The target was the Se/S carrier protein-like domain-containing protein from Bacillota.

Target sequence: MTLYIKVGSITNAQRSQRSLRQKGYKSIIKKLENPSPQDGCGYMVVVNTYTEEPISILIKEGIQIRGVERK

Starting antibody Fv, with heavy chain (HC) and light chain (LC) each numbered sequentially: VH: EVQLLESGGGLVQPGGSLRLSCAASGFTFSYYNMAWVRQAPGKGLEWVSRIFVGGDDTHYADSVKGRFTISRDNSKNTLYLQMNSLRAEDTAVYYCAGYSIIFYSSGGSSGGNALEHWGQGTLVTVSS VL: DIQMTQSPSSLSASVGDRVTITCRASQSISSYLAWYQQKPGKAPKLLIYKASNLHTGVPSRFSGSGSGTEFSLTISGLQPDDFATYYCQQNYGLRSTFGQGTKVEIK

Structure prediction before any mutation:
């Protein structure tokens, strides 16, 4: 199970990656090729997990999540 | 059972103010982008405003920009619309609506930001 | 703002008919198009999300198609419960817009 968490900016993606690492979650940063206006710059953190905990962590950190796709 | 319940509508004179509230239950409110949509009597739907889950990224229709302020309190599961400098053309039923940041459909595709949850509306009448 | 032009503005049809409603965007909205049904005195109800996907509990006689700028909603085998007003909406941009609505009436 993989979460694709859209966070808009590269700054938010880097902040997200650090916050997730501190909680034991490994993640990579990716960018949407054709982001919609609501996606901002289209940066995402990609996390392999079976839970929604990464979403809760980022919300608590005050990161503006633009959307989440679960694959 | 998902529920959105608007309140605070009523009769107000032009130039006046009202504050609408929308109480949410039955879903994780903090995972939802929220919007206000209005409908004047006998007319179509008009999008008014949206606020993202974090609460500090807001957008407005040109017809209300500078007069209306959308806000949310995730700890109270409540959406708000502060309406100032009201005009007769603001007379409408105001709906609270939302769409999830998390897309749960099998196949993993985005929901396209479609408004899946709606309240029953609250009537605002702006008249002398 | 992205303008959504819906046609026809109204139509009359009989139970069992096939009806098609179209919606055109003034610029590409990818597939960020939703269809809603509204009955008098009621809130709108989501029918189709992402141009072609049925929302949970929506009958299979409803279908949506299109991408980019041209979209359609089709009702195959119109039922008494389907006489209502239908709206398209783009939620692609930072500011969303609705079509003007299509009233489907009993012939």
């Amino acid at each position: 199970m993989t979460l694709y968490i859209k966070v808009g900016s590269i700054t938010n993606a880097q902040r997200s990656q650090r916050s997730l690492r501190q909680k034991g979650y490994k993640s990579i940063i990716k960018k949407l090729e054709n982001p919609s206006p609501q996606d901002g710059c289209g940066y995402m953190v990609v996390v392999n997990t079976y839970t929604e905990e990464p979403i809760s962590i980022l919300i608590k950190e005050g990161i503006q999540i633009r959307g989440v796709e679960r694959k | 059972e998902v529920q959105l319940l608007e309140s605070g509508g009523g009769l107000v004179q032009p130039g006046g103010s009202l504050r609408l509230s929308c109480a949410a239950s039955g879903f994780t409110f903090s995972y939802y982008n929220m919007a206000w949509v209005r409908q004047a009597p006998g007319k179509g739907l008009e999008w008014v405003s949206r606020i993202f889950v974090g609460g500090d990224d807001t957008h407005y229709a040109d017809s209300v920009k500078g007069r209306f302020t959308i806000s949310r309190d995730n700890s109270k599961n409540t959406l708000y619309l502060q309406m100032n400098s009201l005009r007769a053309e603001d007379t409408a039923v105001y709906y609270c609506a939302g769409y999830s940041i998390i897309f749960y459909s099998s196949g993993g595709s985005s929901g396209g930001n479609a408004l899946e949850h709606w309240g029953q509306g609250t009537l605002v009448t702006v008249s002398s | 703002d992205i303008q959504m032009t819906q046609s026809p503005s109204s139509l009359s049809a009989s139970v069992g008919d096939r009806v098609t409603i179209t919606c055109r965007a003034s610029q590409s909205i990818s597939s960020y198009l939703a269809w809603y049904q509204q009955k008098p005195g009621k809130a709108p109800k989501l029918l189709i999300y992402k141009a072609s996907n049925l929302h949970t509990g929506v009958p299979s006689r409803f279908s949506g198609s299109g991408s980019g700028t041209e979209f359609s909603l089709t009702i195959s085998g119109l039922q008494p419960d389907d006489f209502a007003t239908y709206y398209c909406q783009q939620n692609y941009g930072l500011r969303s817009t609705f079509g003007q609505g299509t009233k489907v009436e009993i012939k």

Every structure and outcome here reflects a prediction model's view of the interface, and none was measured in a lab.

## Variant 1: LC Y32F

The replacement LC Y32F, in CDR-L1, left computed binding about level with the starting design. Both rings packed against target S36, suggesting that the hydroxyl added little. HC Y104 gained a hydrogen bond to target E52, but the start remained the incumbent, the best design so far.

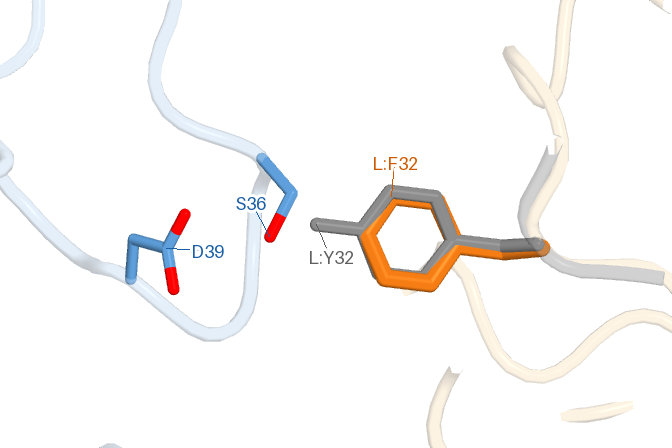
LC Y32F near target S36 and D39, with the old side chain gray, the new one orange and target residues blue. Only one of the repeated predictions is pictured each time, with dashes for its possible hydrogen bonds; the text follows the consensus of the predictions, so the two can differ.

## Variant 2: HC D56R

With HC D56R in CDR-H2, the modelled interaction hardly changed. The aspartate had only grazed target Q64, whereas the longer arginine hydrogen-bonded to the backbone of target G62. The site apparently tolerated either charge, and aspartate stayed.

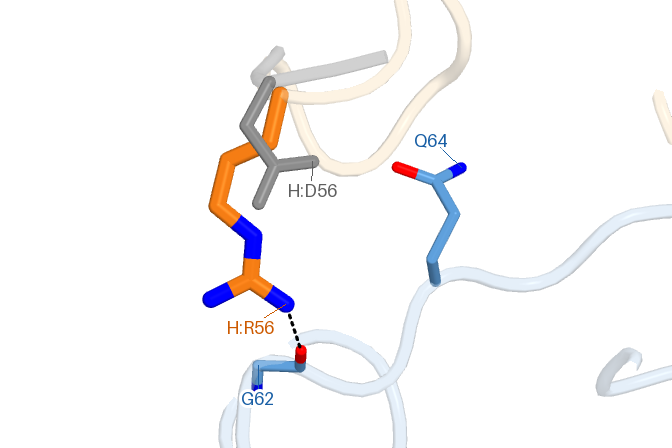
HC D56R beside target G62 and Q64.

## Variant 3: HC G108P

HC G108P, in CDR-H3, scored about even with the incumbent. Glycine had brushed target E69, and proline made no lasting contact. Proline restricts the backbone, but this peripheral position seemed indifferent, and glycine was retained.

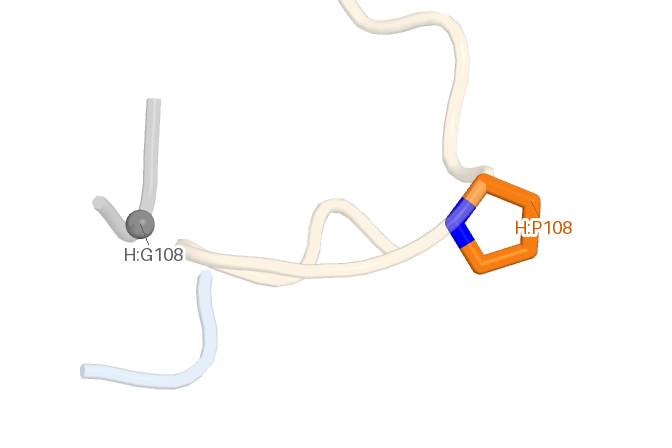
HC G108P, with the old binder laid onto the new pose and no target residue close enough to draw.

## Variant 4: HC N33H, F52Y and G54A

Combining HC N33H in CDR-H1 with HC F52Y and G54A in CDR-H2 was predicted to stabilize the complex. Asparagine had made no steady contact, but histidine packed against target R66 and hydrogen-bonded to the backbone of I65 and R66. Where phenylalanine had rested on target Q38, tyrosine hydrogen-bonded to it and packed against Q64. Alanine kept glycine's backbone hydrogen bond to target Q64 and added packing there.

HC V53 and D56 also gained hydrogen bonds to target Q64, while HC N113 lost its bond to Q38. This variant alone could not apportion the credit, and all three replacements entered the new incumbent.

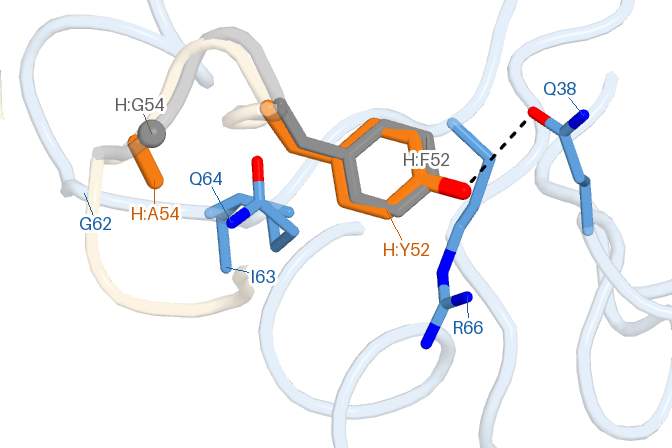
HC F52Y and G54A among target Q38, G62, I63, Q64 and R66.

## Variant 5: HC H33N

The reversal HC H33N sent computed binding sharply down. The contacts with target I65 and R66 vanished, and HC L-shaped packing was not all that changed, as HC I102 also left target R70. Histidine was thus important in this background, probably because its ring offered both a packing surface and enough reach to bond with the target backbone. It stayed.

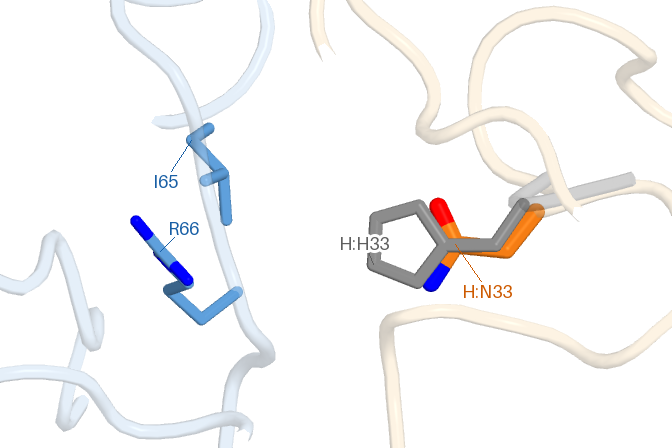
HC H33N beside target I65 and R66.

## Variant 6: HC Y52F

The modelled interaction got stronger with the reversal HC Y52F. Phenylalanine gave up tyrosine's hydrogen bond to target Q38 and packed against both Q38 and Q64. HC N113 and LC N91 gained hydrogen bonds to Q38, although HC H33 lost its bond to target I65 and HC I102 its contact with R70. Removing the hydroxyl may have freed Q38 for better partners. This variant became the incumbent, carrying HC N33H and G54A.

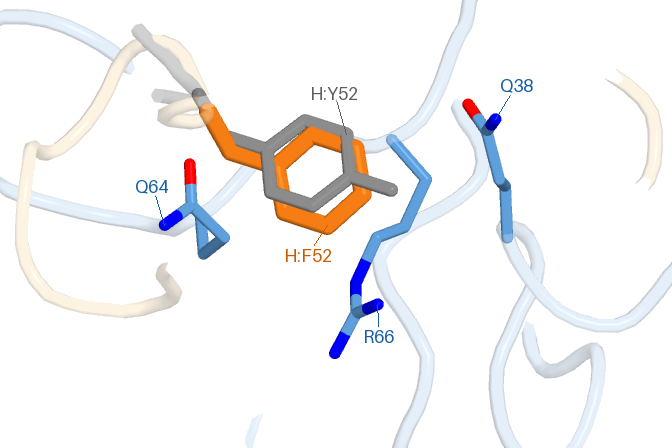
HC Y52F among target Q38, Q64 and R66.

## Variant 7: HC F52K

HC F52K was predicted to destabilize the complex greatly. Lysine hydrogen-bonded to the backbone of target Q38 but did not reproduce the ring's packing on Q38 and Q64. HC H33 lost its hold on target R66, and HC A54 its packing on Q64. A flexible, charged chain was probably a poor substitute for a flat ring that supported its neighbours, and phenylalanine remained.

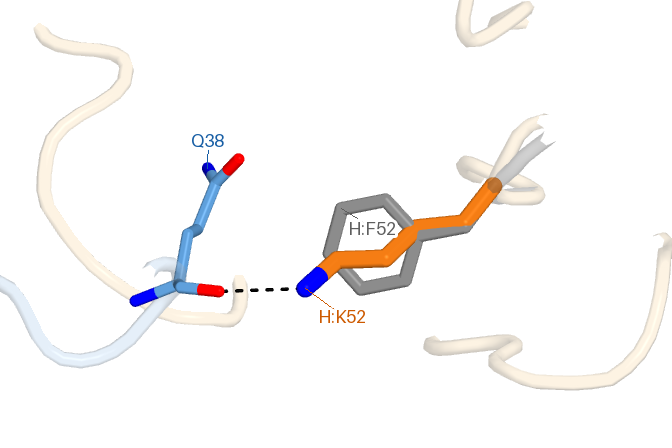
HC F52K near target Q38, with the old binder laid onto the new pose.

## Variant 8: HC Y31F, F52Y and A54G

The variant carrying HC Y31F in CDR-H1, along with HC F52Y and A54G, scored far below the incumbent. Phenylalanine at HC 31 kept the packing on target I55 and I59 and added E52. Tyrosine at HC 52 traded packing on target Q38 and Q64 for a hydrogen bond to Q38 and contact with R66. Glycine lost alanine's backbone bond and packing, barely reaching target Q64.

In CDR-H3, HC Y99, I101 and I102 lost contacts with target Q38, I65 and V68, respectively. Tyrosine at HC 52 had already compared poorly, but each replacement's share of this drop was unresolved. None was kept.

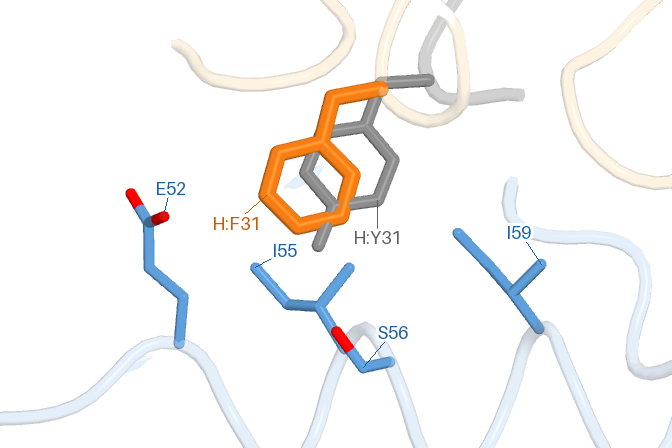
HC Y31F near target E52, I55, S56 and I59.

## Variant 9: HC F52W

Computed binding went down with HC F52W. Tryptophan still packed on target Q38 and Q64 and also reached R66, and HC Y104 gained a hydrogen bond to R70. However, HC D57 lost its salt bridge with target R66, and HC Y99 and LC N91 lost hydrogen bonds to Q38. The larger ring may have crowded these polar partners, and the incumbent stood.

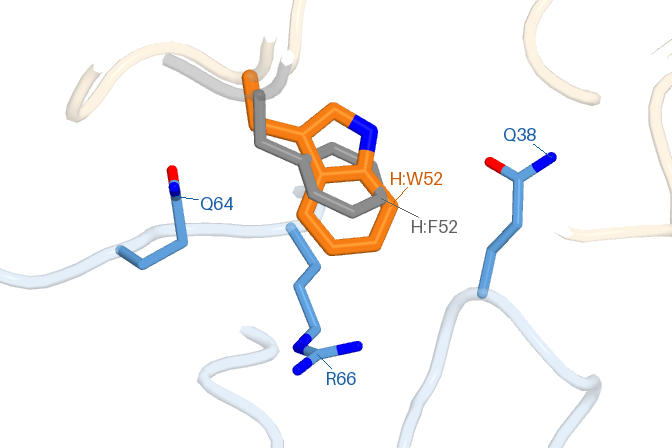
HC F52W among target Q38, Q64 and R66.

## Variant 10: HC R50G

HC R50G, in CDR-H2, weakened the modelled interaction. Arginine had only skimmed target Q38 and glycine made no steady contact, yet LC N91 lost a hydrogen bond to Q38. Arginine may have helped to shape the site around that residue, and it was retained.

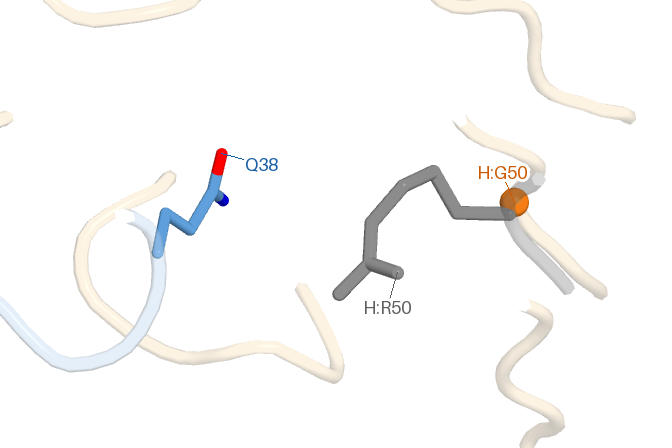
HC R50G near target Q38.

## Variant 11: HC F52Q, HC I102N and LC Y92L

Together, HC F52Q, HC I102N in CDR-H3 and LC Y92L in CDR-L3 scored far below the incumbent. The original residues had packed against target Q38 and Q64, I55 and V68, and S36 and P37, respectively. The variant could not be placed reliably on the target, so its contacts were unknown. Disturbing three packing sites at once, two with polar side chains, was a plausible cause. The set was dropped.

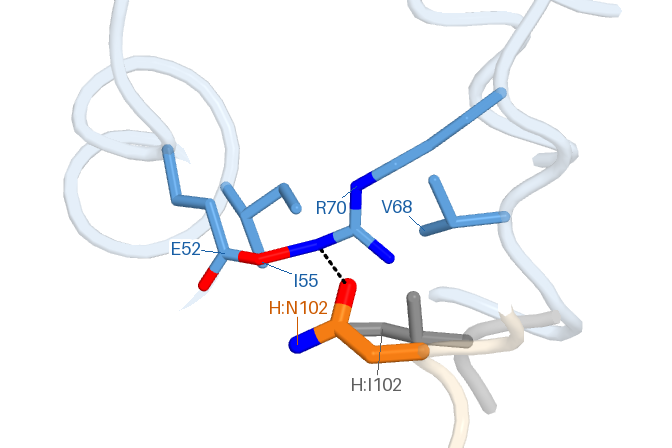
HC I102N, in an uncertain pose, with target E52, I55, V68 and R70.

## Variant 12: HC I102L

With HC I102L, computed binding went up. Isoleucine had packed on target I55 and V68, and leucine kept only V68. Its neighbours gained, however: HC F103 picked up packing on target V68 and E69, and HC Y104 on L3. Leucine is similarly hydrophobic but branches farther from the backbone, which may have let the loop settle against the target's strands. This became the incumbent.

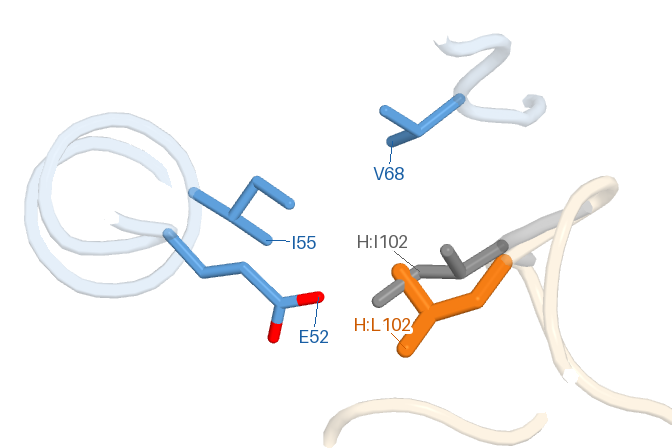
HC I102L near target E52, I55 and V68.

## Variant 13: HC F103I

HC F103I, in CDR-H3, was predicted to leave the complex about as stable. Phenylalanine had packed on target K6, G67, V68 and E69. Isoleucine retained only the E69 packing, and HC Y104 lost packing on target L3, E52 and V68. The backbone-to-backbone hydrogen bond with V68 survived and perhaps mattered more than the ring. Phenylalanine stayed.

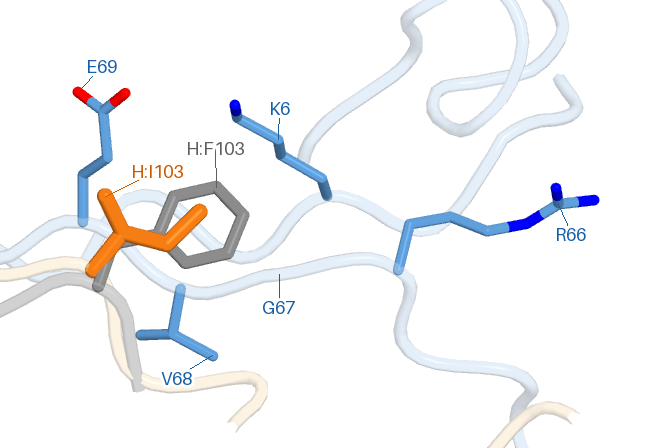
HC F103I along target K6, R66, G67, V68 and E69.

## Variant 14: HC D57G

The modelled interaction was essentially unchanged by HC D57G in CDR-H2. The salt bridge with target R66 disappeared and glycine scarcely touched Q64, while HC F52 gained packing on R66. Either that compensated or the bridge was worth little, as is common when charges must shed water to pair. The incumbent held.

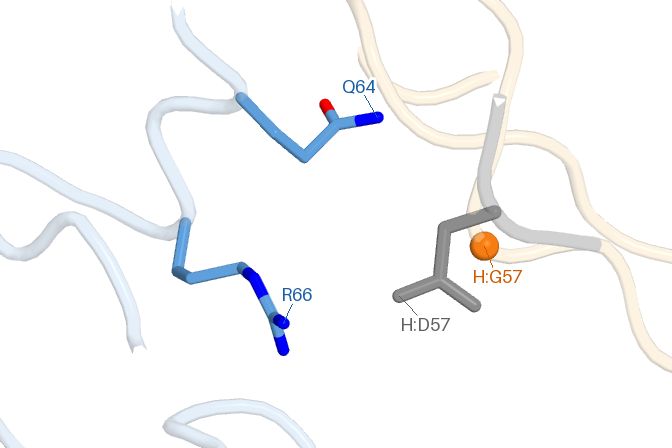
HC D57G near target Q64 and R66.

## Variant 15: HC S30I, D57S and N113F

Computed binding fell steeply when HC S30I in CDR-H1, HC D57S and HC N113F in CDR-H3 were combined. Isoleucine packed on target I59, which serine had only brushed. Serine at HC 57 exchanged the bridge with target R66 for packing on Q64. Phenylalanine lost asparagine's hydrogen bond to target Q38 and found no steady contact.

HC F103 also lost packing on target V68, and HC Y104 on L3 and E52. Since the bridge had seemed dispensable, a bulky ring disturbing CDR-H3 was one possibility, though untested alone. All three were discarded.

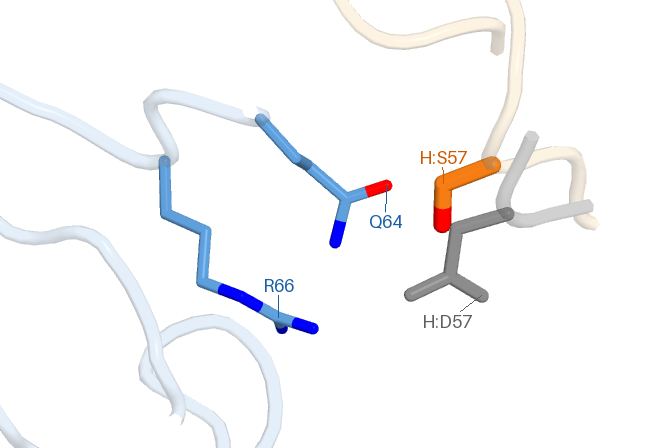
HC D57S near target Q64 and R66.

## Variant 16: HC H33V, A54G and D56G

HC H33V, A54G and D56G together made the modelled interaction much weaker. Valine had none of histidine's contacts with target R66, and both glycines merely grazed Q64, where their predecessors had hydrogen-bonded. HC F52 and Y99 lost contacts with target Q38, although HC F103 gained a backbone bond with R70. The result fitted the earlier cost of removing histidine, but the glycines may have contributed. The incumbent was kept.

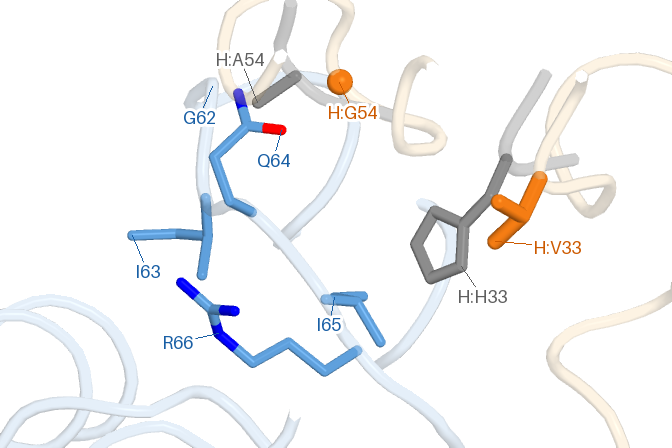
HC A54G and H33V along target G62, I63, Q64, I65 and R66.

## Variant 17: HC D57L

HC D57L scored on a par with the incumbent. Leucine gave up the salt bridge and only lightly touched target Q64 and R66. HC R50 gained packing on target Q38 and HC F52 on R66, while HC F103 and Y104 lost some strand contacts. As with glycine, the charge appeared optional, and aspartate remained.

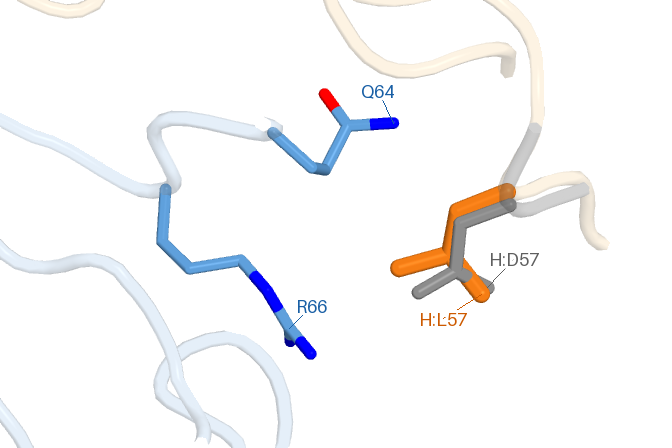
HC D57L near target Q64 and R66.

## What the predictions favor

The best design was variant 12, which carried HC N33H, G54A and I102L and scored far above the start.

Its sequence: VH: EVQLLESGGGLVQPGGSLRLSCAASGFTFSYYHMAWVRQAPGKGLEWVSRIFVAGDDTHYADSVKGRFTISRDNSKNTLYLQMNSLRAEDTAVYYCAGYSILFYSSGGSSGGNALEHWGQGTLVTVSS VL: DIQMTQSPSSLSASVGDRVTITCRASQSISSYLAWYQQKPGKAPKLLIYKASNLHTGVPSRFSGSGSGTEFSLTISGLQPDDFATYYCQQNYGLRSTFGQGTKVEIK

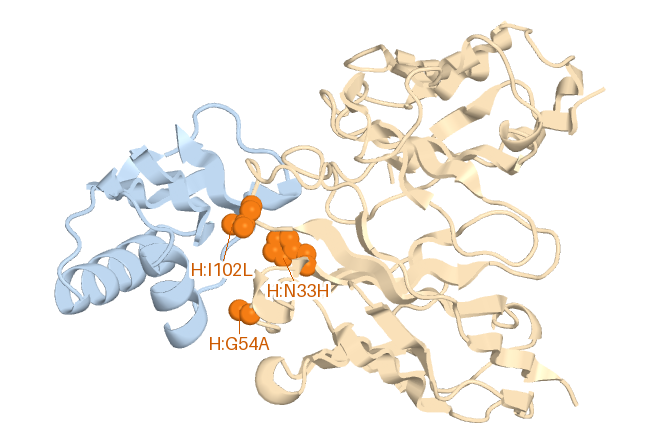
The whole final complex, with the target pale blue, the binder pale orange and side chains that differ from the start as orange spheres.

Along target Q64 to R66, the predictions favored histidine at HC 33, combining packing with a bond to the target backbone. HC 52 called for phenylalanine between target Q38 and Q64, ahead of tyrosine, tryptophan and lysine. Alanine at HC 54 fitted against Q64, although its benefit was never isolated.

Target Q38 was held by hydrogen bonds from HC Y99, HC N113, LC N91 and LC G93, with arginine preferred to glycine nearby at HC 50. Around target V68, the models favored leucine at HC 102, flanked by backbone pairing from HC I101 and F103, with HC Y104 packed alongside. Aromatic rings covered target I55 and I59 (HC Y31) and S36 and P37 (LC Y92).

The single replacements tried at LC 32 and HC 56, 57, 103 and 108 made little predicted difference. The changes to avoid were removing the histidine, making HC 52 larger or more polar, and stripping the side chain from HC 50. A new contact was no guarantee of better computed binding, especially when neighbouring residues lost theirs.